Side-chain replacements in a nanobody against a DUF1450 protein

The target was a DUF1450 domain-containing protein from Bacillota.

Target sequence: MKKIKVCKRCSNLDVDKIKIYGKELNYKVKVGCIGKCSRSCPELTDKFVGRLDKQFIICDSQEEFLKQMYELK

Starting nanobody, numbered sequentially along the chain: QVQLVESGGGMVQPGGSLRLSCAASGFTSSILAMSWVRRAPGKGPEWVSTITISSGSTSYADSVKGRFTISRDNAKNTLYLQMNSLKPEDTALYYCTALADPEDSFNGELKTYWGQGTQVTVSS

Folding the sequences together gives this model.
Amino acid sequence: MKKIKVCKRCSNLDVDKIKIYGKELNYKVKVGCIGKCSRSCPELTDKFVGRLDKQFIICDSQEEFLKQMYELK
Amino acid sequence: QVQLVESGGGMVQPGGSLRLSCAASGFTSSILAMSWVRRAPGKGPEWVSTITISSGSTSYADSVKGRFTISRDNAKNTLYLQMNSLKPEDTALYYCTALADPEDSFNGELKTYWGQGTQVTVSS
């Protein structure tokens, strides 16, 4: 089963939308800490980030992040 | 062993240019982004610029936009910072950093690696 972890504070993602879309795509969705650097990390401030299985994903938009979720097999 | 080695710093007059380099070694495919961070005398660290490894997307602090350009040479595994129109306020120790995912796992923690820095001094 595919799994995703996102953070309400650090991911810049709409977590409610991630939960809905993740359910449609049969993901196990976890909300929690995604890594140490995401707290006060200015290099990721404007990025959309999360864990998809083993990979840490950095995207320039939420739409791009949702596309990564759709394409993961 | 992960290493980041900066070079290219020096003394330059206001309005001048410098190009910083950072040679990275000991990294695997776990590097996510590379950045420049500077520390001016008596101040804390200030983020300058970032380039993402997979997409090559760049970003800059407002204080350097239009004057500094970050780039990376994948073949040489080298990060660059081209600094133009330098001001006295740019005087700082410039660090190369790398954001990596050494565990490459769902519960893994990201790690930031730091070089030792290269000094840039802009003075009349």
């Amino acid at each position: 089963m595919k799994k995703i972890k996102v953070c309400k504070r650090c991911s810049n993602l709409d977590v409610d939308k991630i939960k809905i879309y993740g359910k449609e795509l049969n993901y196990k969705v976890k909300v929690g800490c995604i890594g140490k650097c995401s707290r006060s990390c200015p290099e990721l401030t404007d990025k959309f980030v999360g864990r998809l299985d083993k990979q840490f994903i950095i995207c320039d938009s939420q739409e791009e992040f949702l596309k990564q979720m759709y394409e993961l097999k | 062993q992960v290493q980041l080695v900066e070079s290219g710093g020096g003394m330059v007059q206001p309005g001048g240019s410098l190009r910083l380099s950072c040679a990275a070694s000991g990294f695997t495919s776990s590097i996510l982004a590379m950045s420049w961070v500077r520390r001016a005398p008596g101040k804390g660290p200030e983020w300058v610029s970032t380039i993402t490894i997979s997409s090559g997307s760049t970003s800059y602090a407002d204080s350097v936009k239009g004057r500094f350009t970050i780039s990376r040479d994948n073949a040489k595994n080298t990060l660059y910072l081209q600094m133009n129109s330098l001001k006295p306020e740019d005087t700082a120790l410039y660090y190369c950093t790398a954001l990596a995912d050494p565990e490459d796992s769902f519960n893994g923690e990201l790690k930031t690696y730091w070089g030792q820095g290269t000094q840039v001094t802009v003075s009349s």

All structures and binding effects described here were predicted by a model, and none was measured.

The first mutant, Thr52Ile in the nanobody's CDR2, was predicted to bind better than the start. Threonine had only grazed target Lys47 and Ile58, whereas isoleucine rested against both. Its larger nonpolar surface probably suited Ile58 and the hydrocarbon stem of the lysine. The replacement was kept.

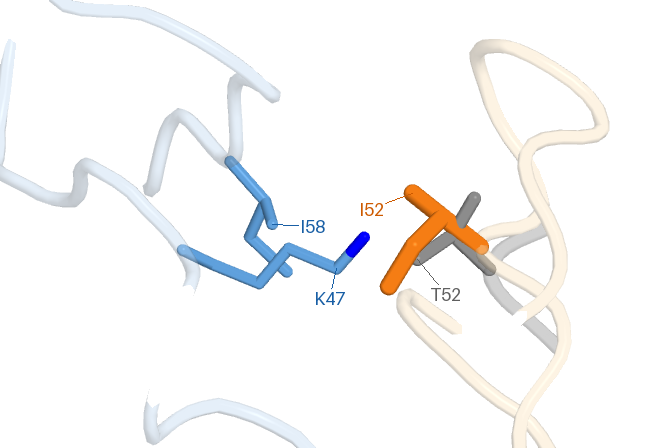
Thr52Ile is shown with the old side chain in gray, the new one in orange, and target Lys47 and Ile58 in blue. Here and below, any dashes link polar atoms that lie close in one sampled model; the text follows the consensus of the predictions, so the two can differ.

Ser57Tyr, also in CDR2, ranked lower than the best design so far and was dropped. Serine had hydrogen-bonded to target Lys47 and Asp60. Tyrosine merely lay against them, and binder Ile52 lost its contact with Lys47, suggesting that bulk was a poor substitute for polar bonds here.

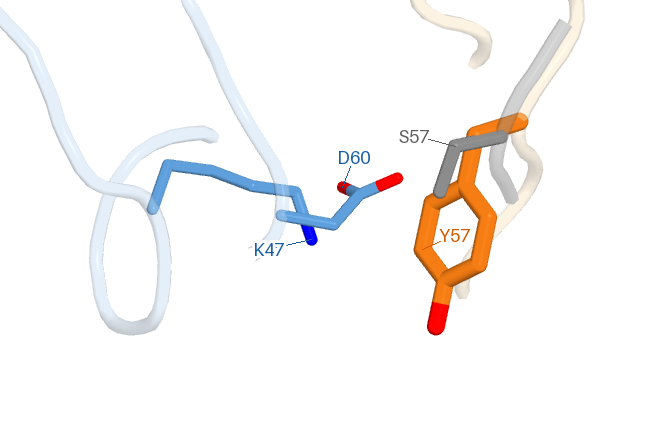
Ser57Tyr is shown with target Lys47 and Asp60.

Leu110Phe in CDR3 was predicted to weaken binding greatly. Leucine had nestled against target Lys36 and Phe56, and a rigid ring may not have fitted that space. The mutant could not be placed reliably on the target, and leucine stayed.

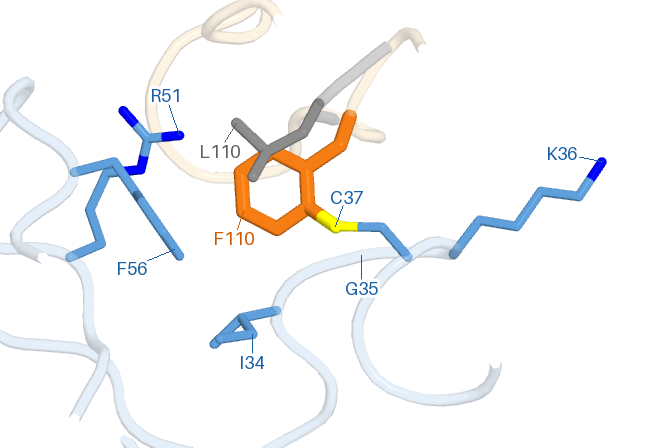
Leu110Phe is shown with target residues including Gly35, Lys36 and Phe56.

The double mutant Ser35Asp/Ile52Asp ranked far lower, gave no dependable complex and was discarded. Ser35 in CDR1 had lain just within reach of target Glu43, which could repel an aspartate, while Ile52 had supplied nonpolar contact with target Lys47 and Ile58. Either replacement, or both, could have been responsible.

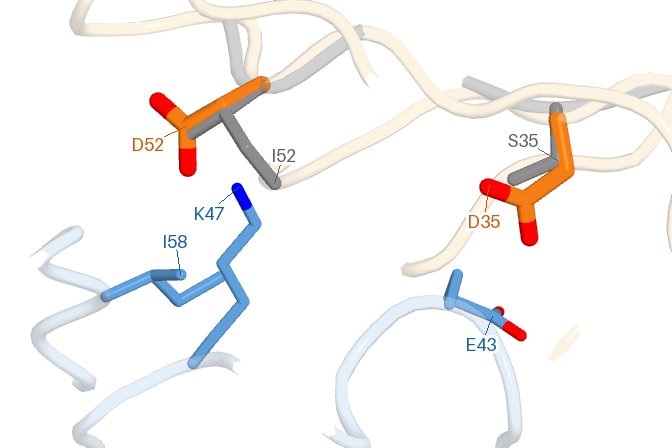
Ser35Asp/Ile52Asp is laid onto the earlier design's pose beside target Glu43, Lys47 and Ile58.

With Phe106Val in CDR3, the nanobody was expected to be a much weaker binder. The phenylalanine ring had reached target Lys3, Ile4, Lys5, Lys30, Arg51 and Asp53. Valine was probably too small to cover this patch, although the mutant's position on the target was uncertain. Phenylalanine was retained.

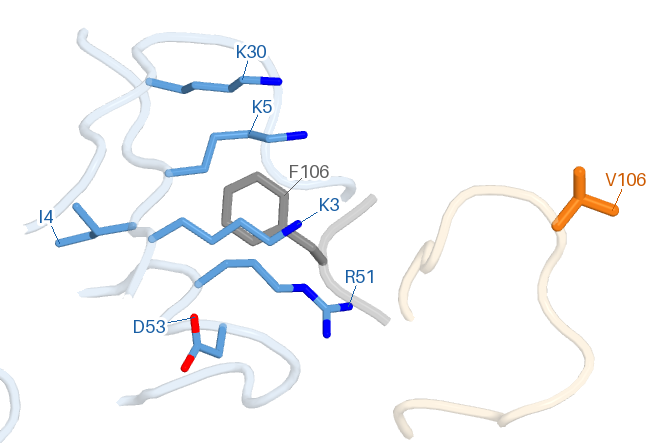
Phe106Val is laid onto the earlier design's pose among target Lys3, Ile4, Lys5, Lys30, Arg51 and Asp53.

Ser57His left predicted binding about the same and was not adopted. Histidine preserved serine's hydrogen bond to target Lys47 and touched Asp60 without bonding to it. Keeping a polar link may explain why it was tolerated better than tyrosine.

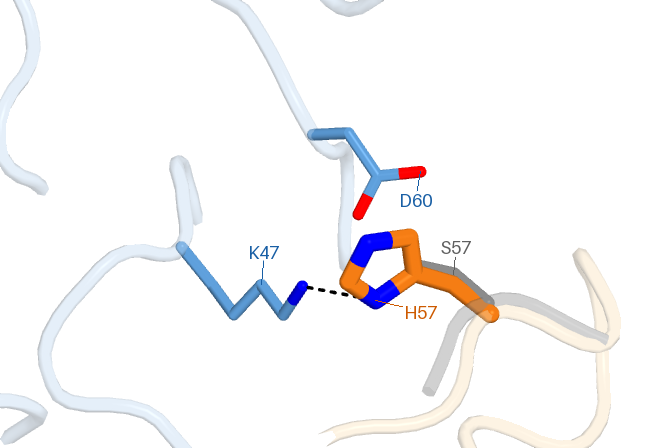
Ser57His is shown with target Lys47 and Asp60.

By the model, Gly108Tyr in CDR3 was far less likely to bind, and it was set aside. The glycine backbone had hydrogen-bonded to target Arg51. No trustworthy arrangement emerged for the mutant, but such a close approach may require glycine's small size or its conformational freedom.

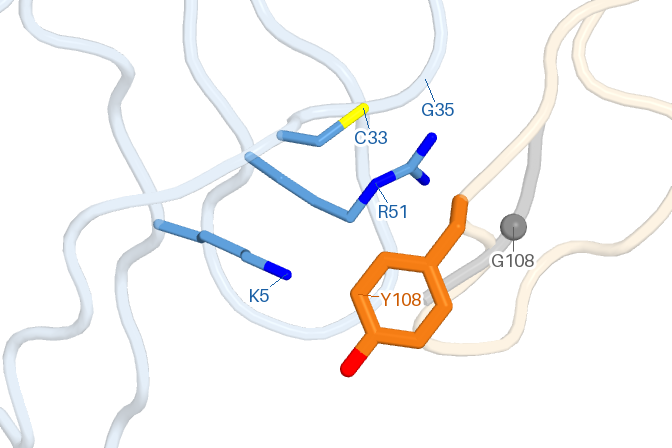
Gly108Tyr is shown with target Lys5, Cys33, Gly35 and Arg51.

Ile52Tyr ranked about level with the best design so far, so isoleucine remained. Tyrosine still covered target Lys47 and Ile58, and it also reached Glu43 and hydrogen-bonded to its backbone. Binder Ser57, however, lost its bond to Lys47, which may have offset the gain.

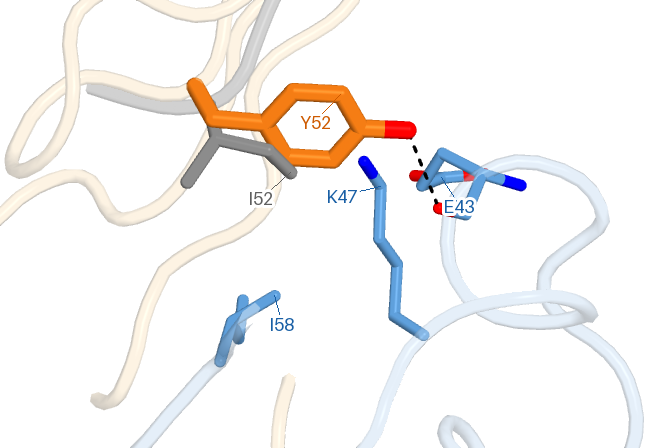
Ile52Tyr is shown with target Glu43, Lys47 and Ile58.

Leu32Val/Ser105Tyr was predicted to bind far worse and was rejected. Leu32 in CDR1 had leaned on target Phe56, and the backbone of Ser105 in CDR3 had hydrogen-bonded to target Arg51. Valine may have been too short or tyrosine too bulky, but the mutant had no reliable bound structure and the two effects could not be separated.

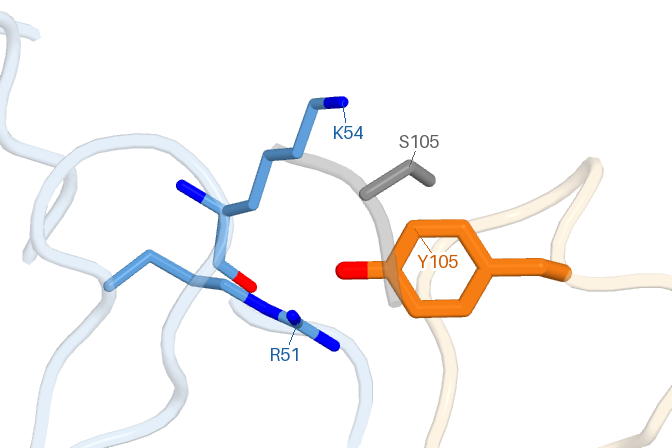
Ser105Tyr is laid onto the earlier design's pose beside target Arg51 and Lys54.

Asp104Asn in CDR3 ranked higher and was carried forward with Ile52. It removed a negative charge with little change in shape. Both side chains made only glancing contact with target Arg51 and Lys54, so the contacts did not explain the gain.

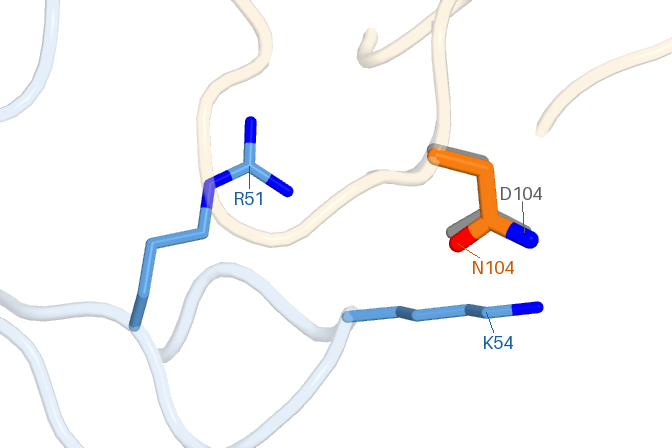
Asp104Asn is shown with target Arg51 and Lys54.

In the same loop, Asp101Met was expected to give a much weaker binder. Aspartate had formed a salt bridge with target Arg51, which neutral methionine could not supply. That loss was a plausible cause, though the mutant's placement was uncertain. Aspartate stayed.

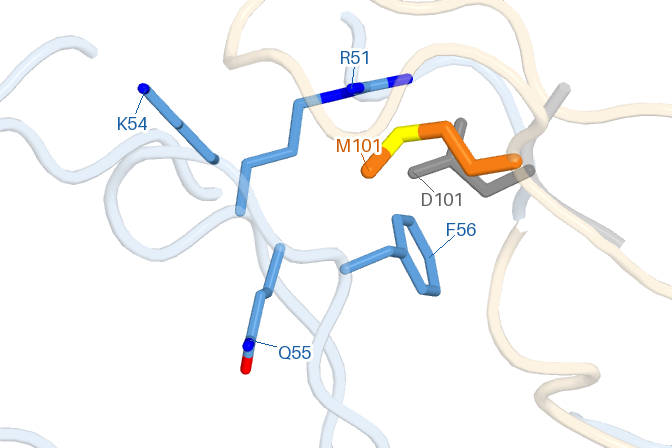
Asp101Met is shown with target Arg51, Lys54, Gln55 and Phe56.

Phe106Ile was predicted to bind worse and was not kept. Isoleucine held on to target Lys3, Lys5 and Asp53 but no longer reached Ile4, Lys30 or Arg51. Together with the valine result, this suggested that the site favored a broad ring over a smaller, branched hydrophobic group.

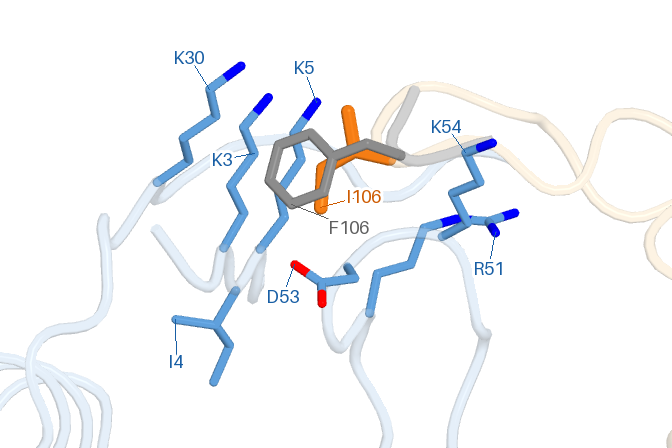
Phe106Ile is shown with target residues including Lys3, Ile4, Lys5, Lys30, Arg51 and Asp53.

Glu109Asn/Thr112Arg in CDR3 was predicted to strengthen binding and became the best design so far. Glu109 had only brushed target Gly35 and Arg51, whereas asparagine settled against Gly35. At binder position 112, threonine's hydrogen bond to target Lys36 gave way to arginine's salt bridge with Glu43 and hydrogen bond to the Ser40 backbone. Elsewhere, binder Leu99 gained contact with target Cys41 and Glu43, and the backbone of binder Phe106 bonded to target Lys5. The new charge pair may have helped, but neither replacement was tested alone.

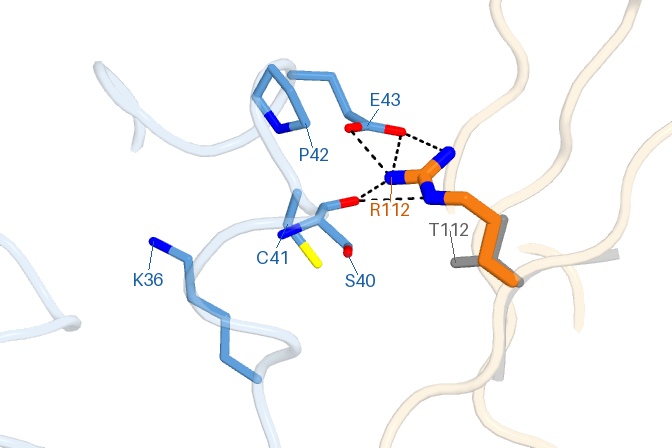
Thr112Arg is shown with target Lys36, Ser40, Cys41, Pro42 and Glu43.

Asn109Pro/Leu110Pro ranked far lower and was discarded. Pro109 still touched target Gly35 and Pro110 still touched target Phe56, but leucine's contact with Lys36 and its main-chain hydrogen bond with Gly35 were gone. Proline lacks an amide hydrogen and restricts the backbone, so the pair may have distorted the loop. Binder Leu32 also lost target Ile58, and binder Phe106 lost its Lys30 contact and its bond to Lys5. New hydrogen bonds from binder Ser35 to target Glu43 and from binder Asp101 to the Phe56 backbone evidently did not compensate.

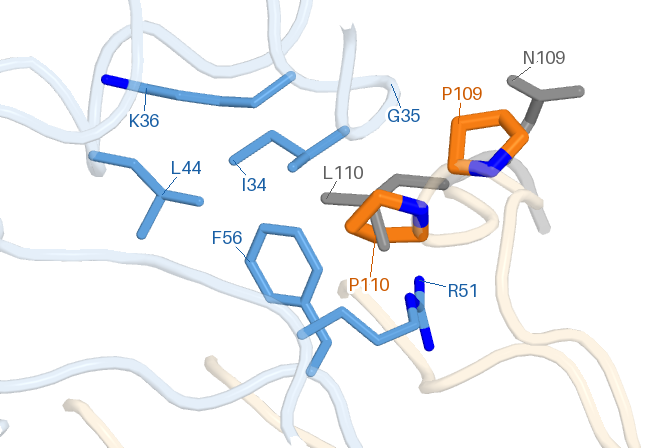
Asn109Pro/Leu110Pro is shown with target residues including Gly35, Lys36 and Phe56.

Leu32Ile was less likely to bind, by the model, so leucine was retained. Both isomers lay against target Phe56 and Ile58, and the contacts offered no explanation for the difference.

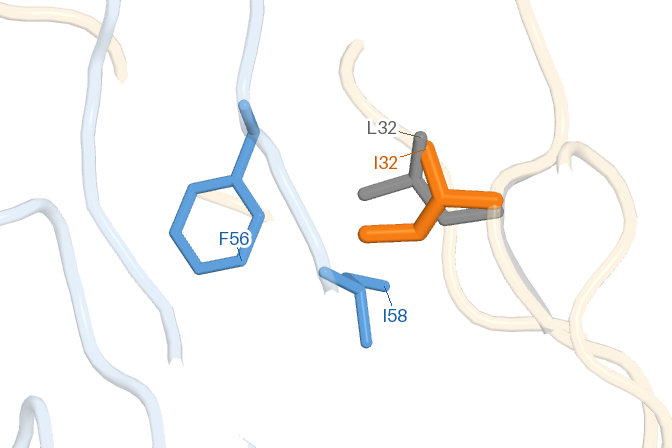
Leu32Ile is shown with target Phe56 and Ile58.

Gly108Phe was predicted to bind far worse and was dropped. The backbone hydrogen bond to target Arg51 survived, but binder Leu99 lost contact with target Glu43, and binder Phe106 lost its bond to target Lys5 and its contact with Lys30. As may have happened with tyrosine, a ring here seemed to disturb the fit of the surrounding loop.

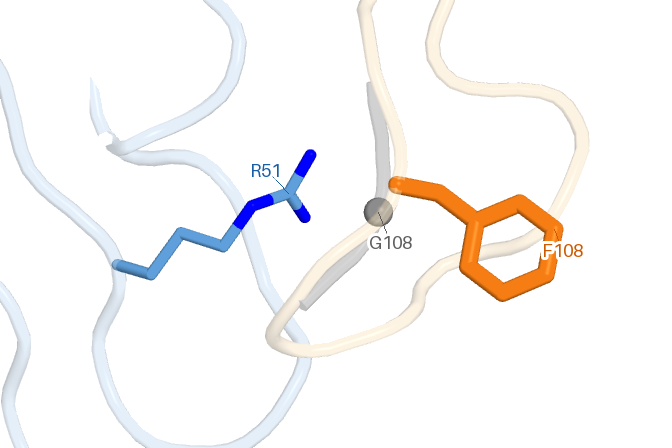
Gly108Phe is shown with target Arg51.

The best design overall carried Thr52Ile/Asp104Asn/Glu109Asn/Thr112Arg. It ranked far higher than the start, and its interface was predicted with confidence.

Final sequence: QVQLVESGGGMVQPGGSLRLSCAASGFTSSILAMSWVRRAPGKGPEWVSTIIISSGSTSYADSVKGRFTISRDNAKNTLYLQMNSLKPEDTALYYCTALADPENSFNGNLKRYWGQGTQVTVSS

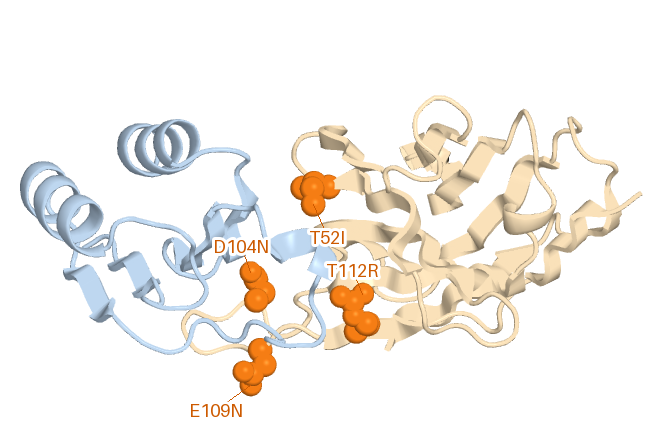
The final complex is shown with the target in pale blue, the binder in pale orange, and side chains that differ from the start as orange spheres.

Against this target, the predictions favored an interface carried mainly by CDR3: an aromatic ring at 106 on the lysine-rich patch, aspartate at 101 paired with target Arg51, glycine at 108 with its backbone bonded to that same arginine, and leucine at 110 against target Lys36 and Phe56. They also favored asparagine at 104, and asparagine at 109 together with an arginine at 112 that reached target Glu43. In the other loops, they preferred leucine at 32 and a sizeable uncharged residue, isoleucine or tyrosine, at 52, both beside target Ile58, with a hydrogen-bonding serine or histidine at 57.

The predictions disfavored smaller branched residues at binder position 106, rings at 108, phenylalanine at 110, methionine at 101, tyrosine at 57 and isoleucine at 32. Aspartates at 35 and 52, valine at 32 with tyrosine at 105, and prolines at 109 and 110 were also disfavored, though judged only as pairs.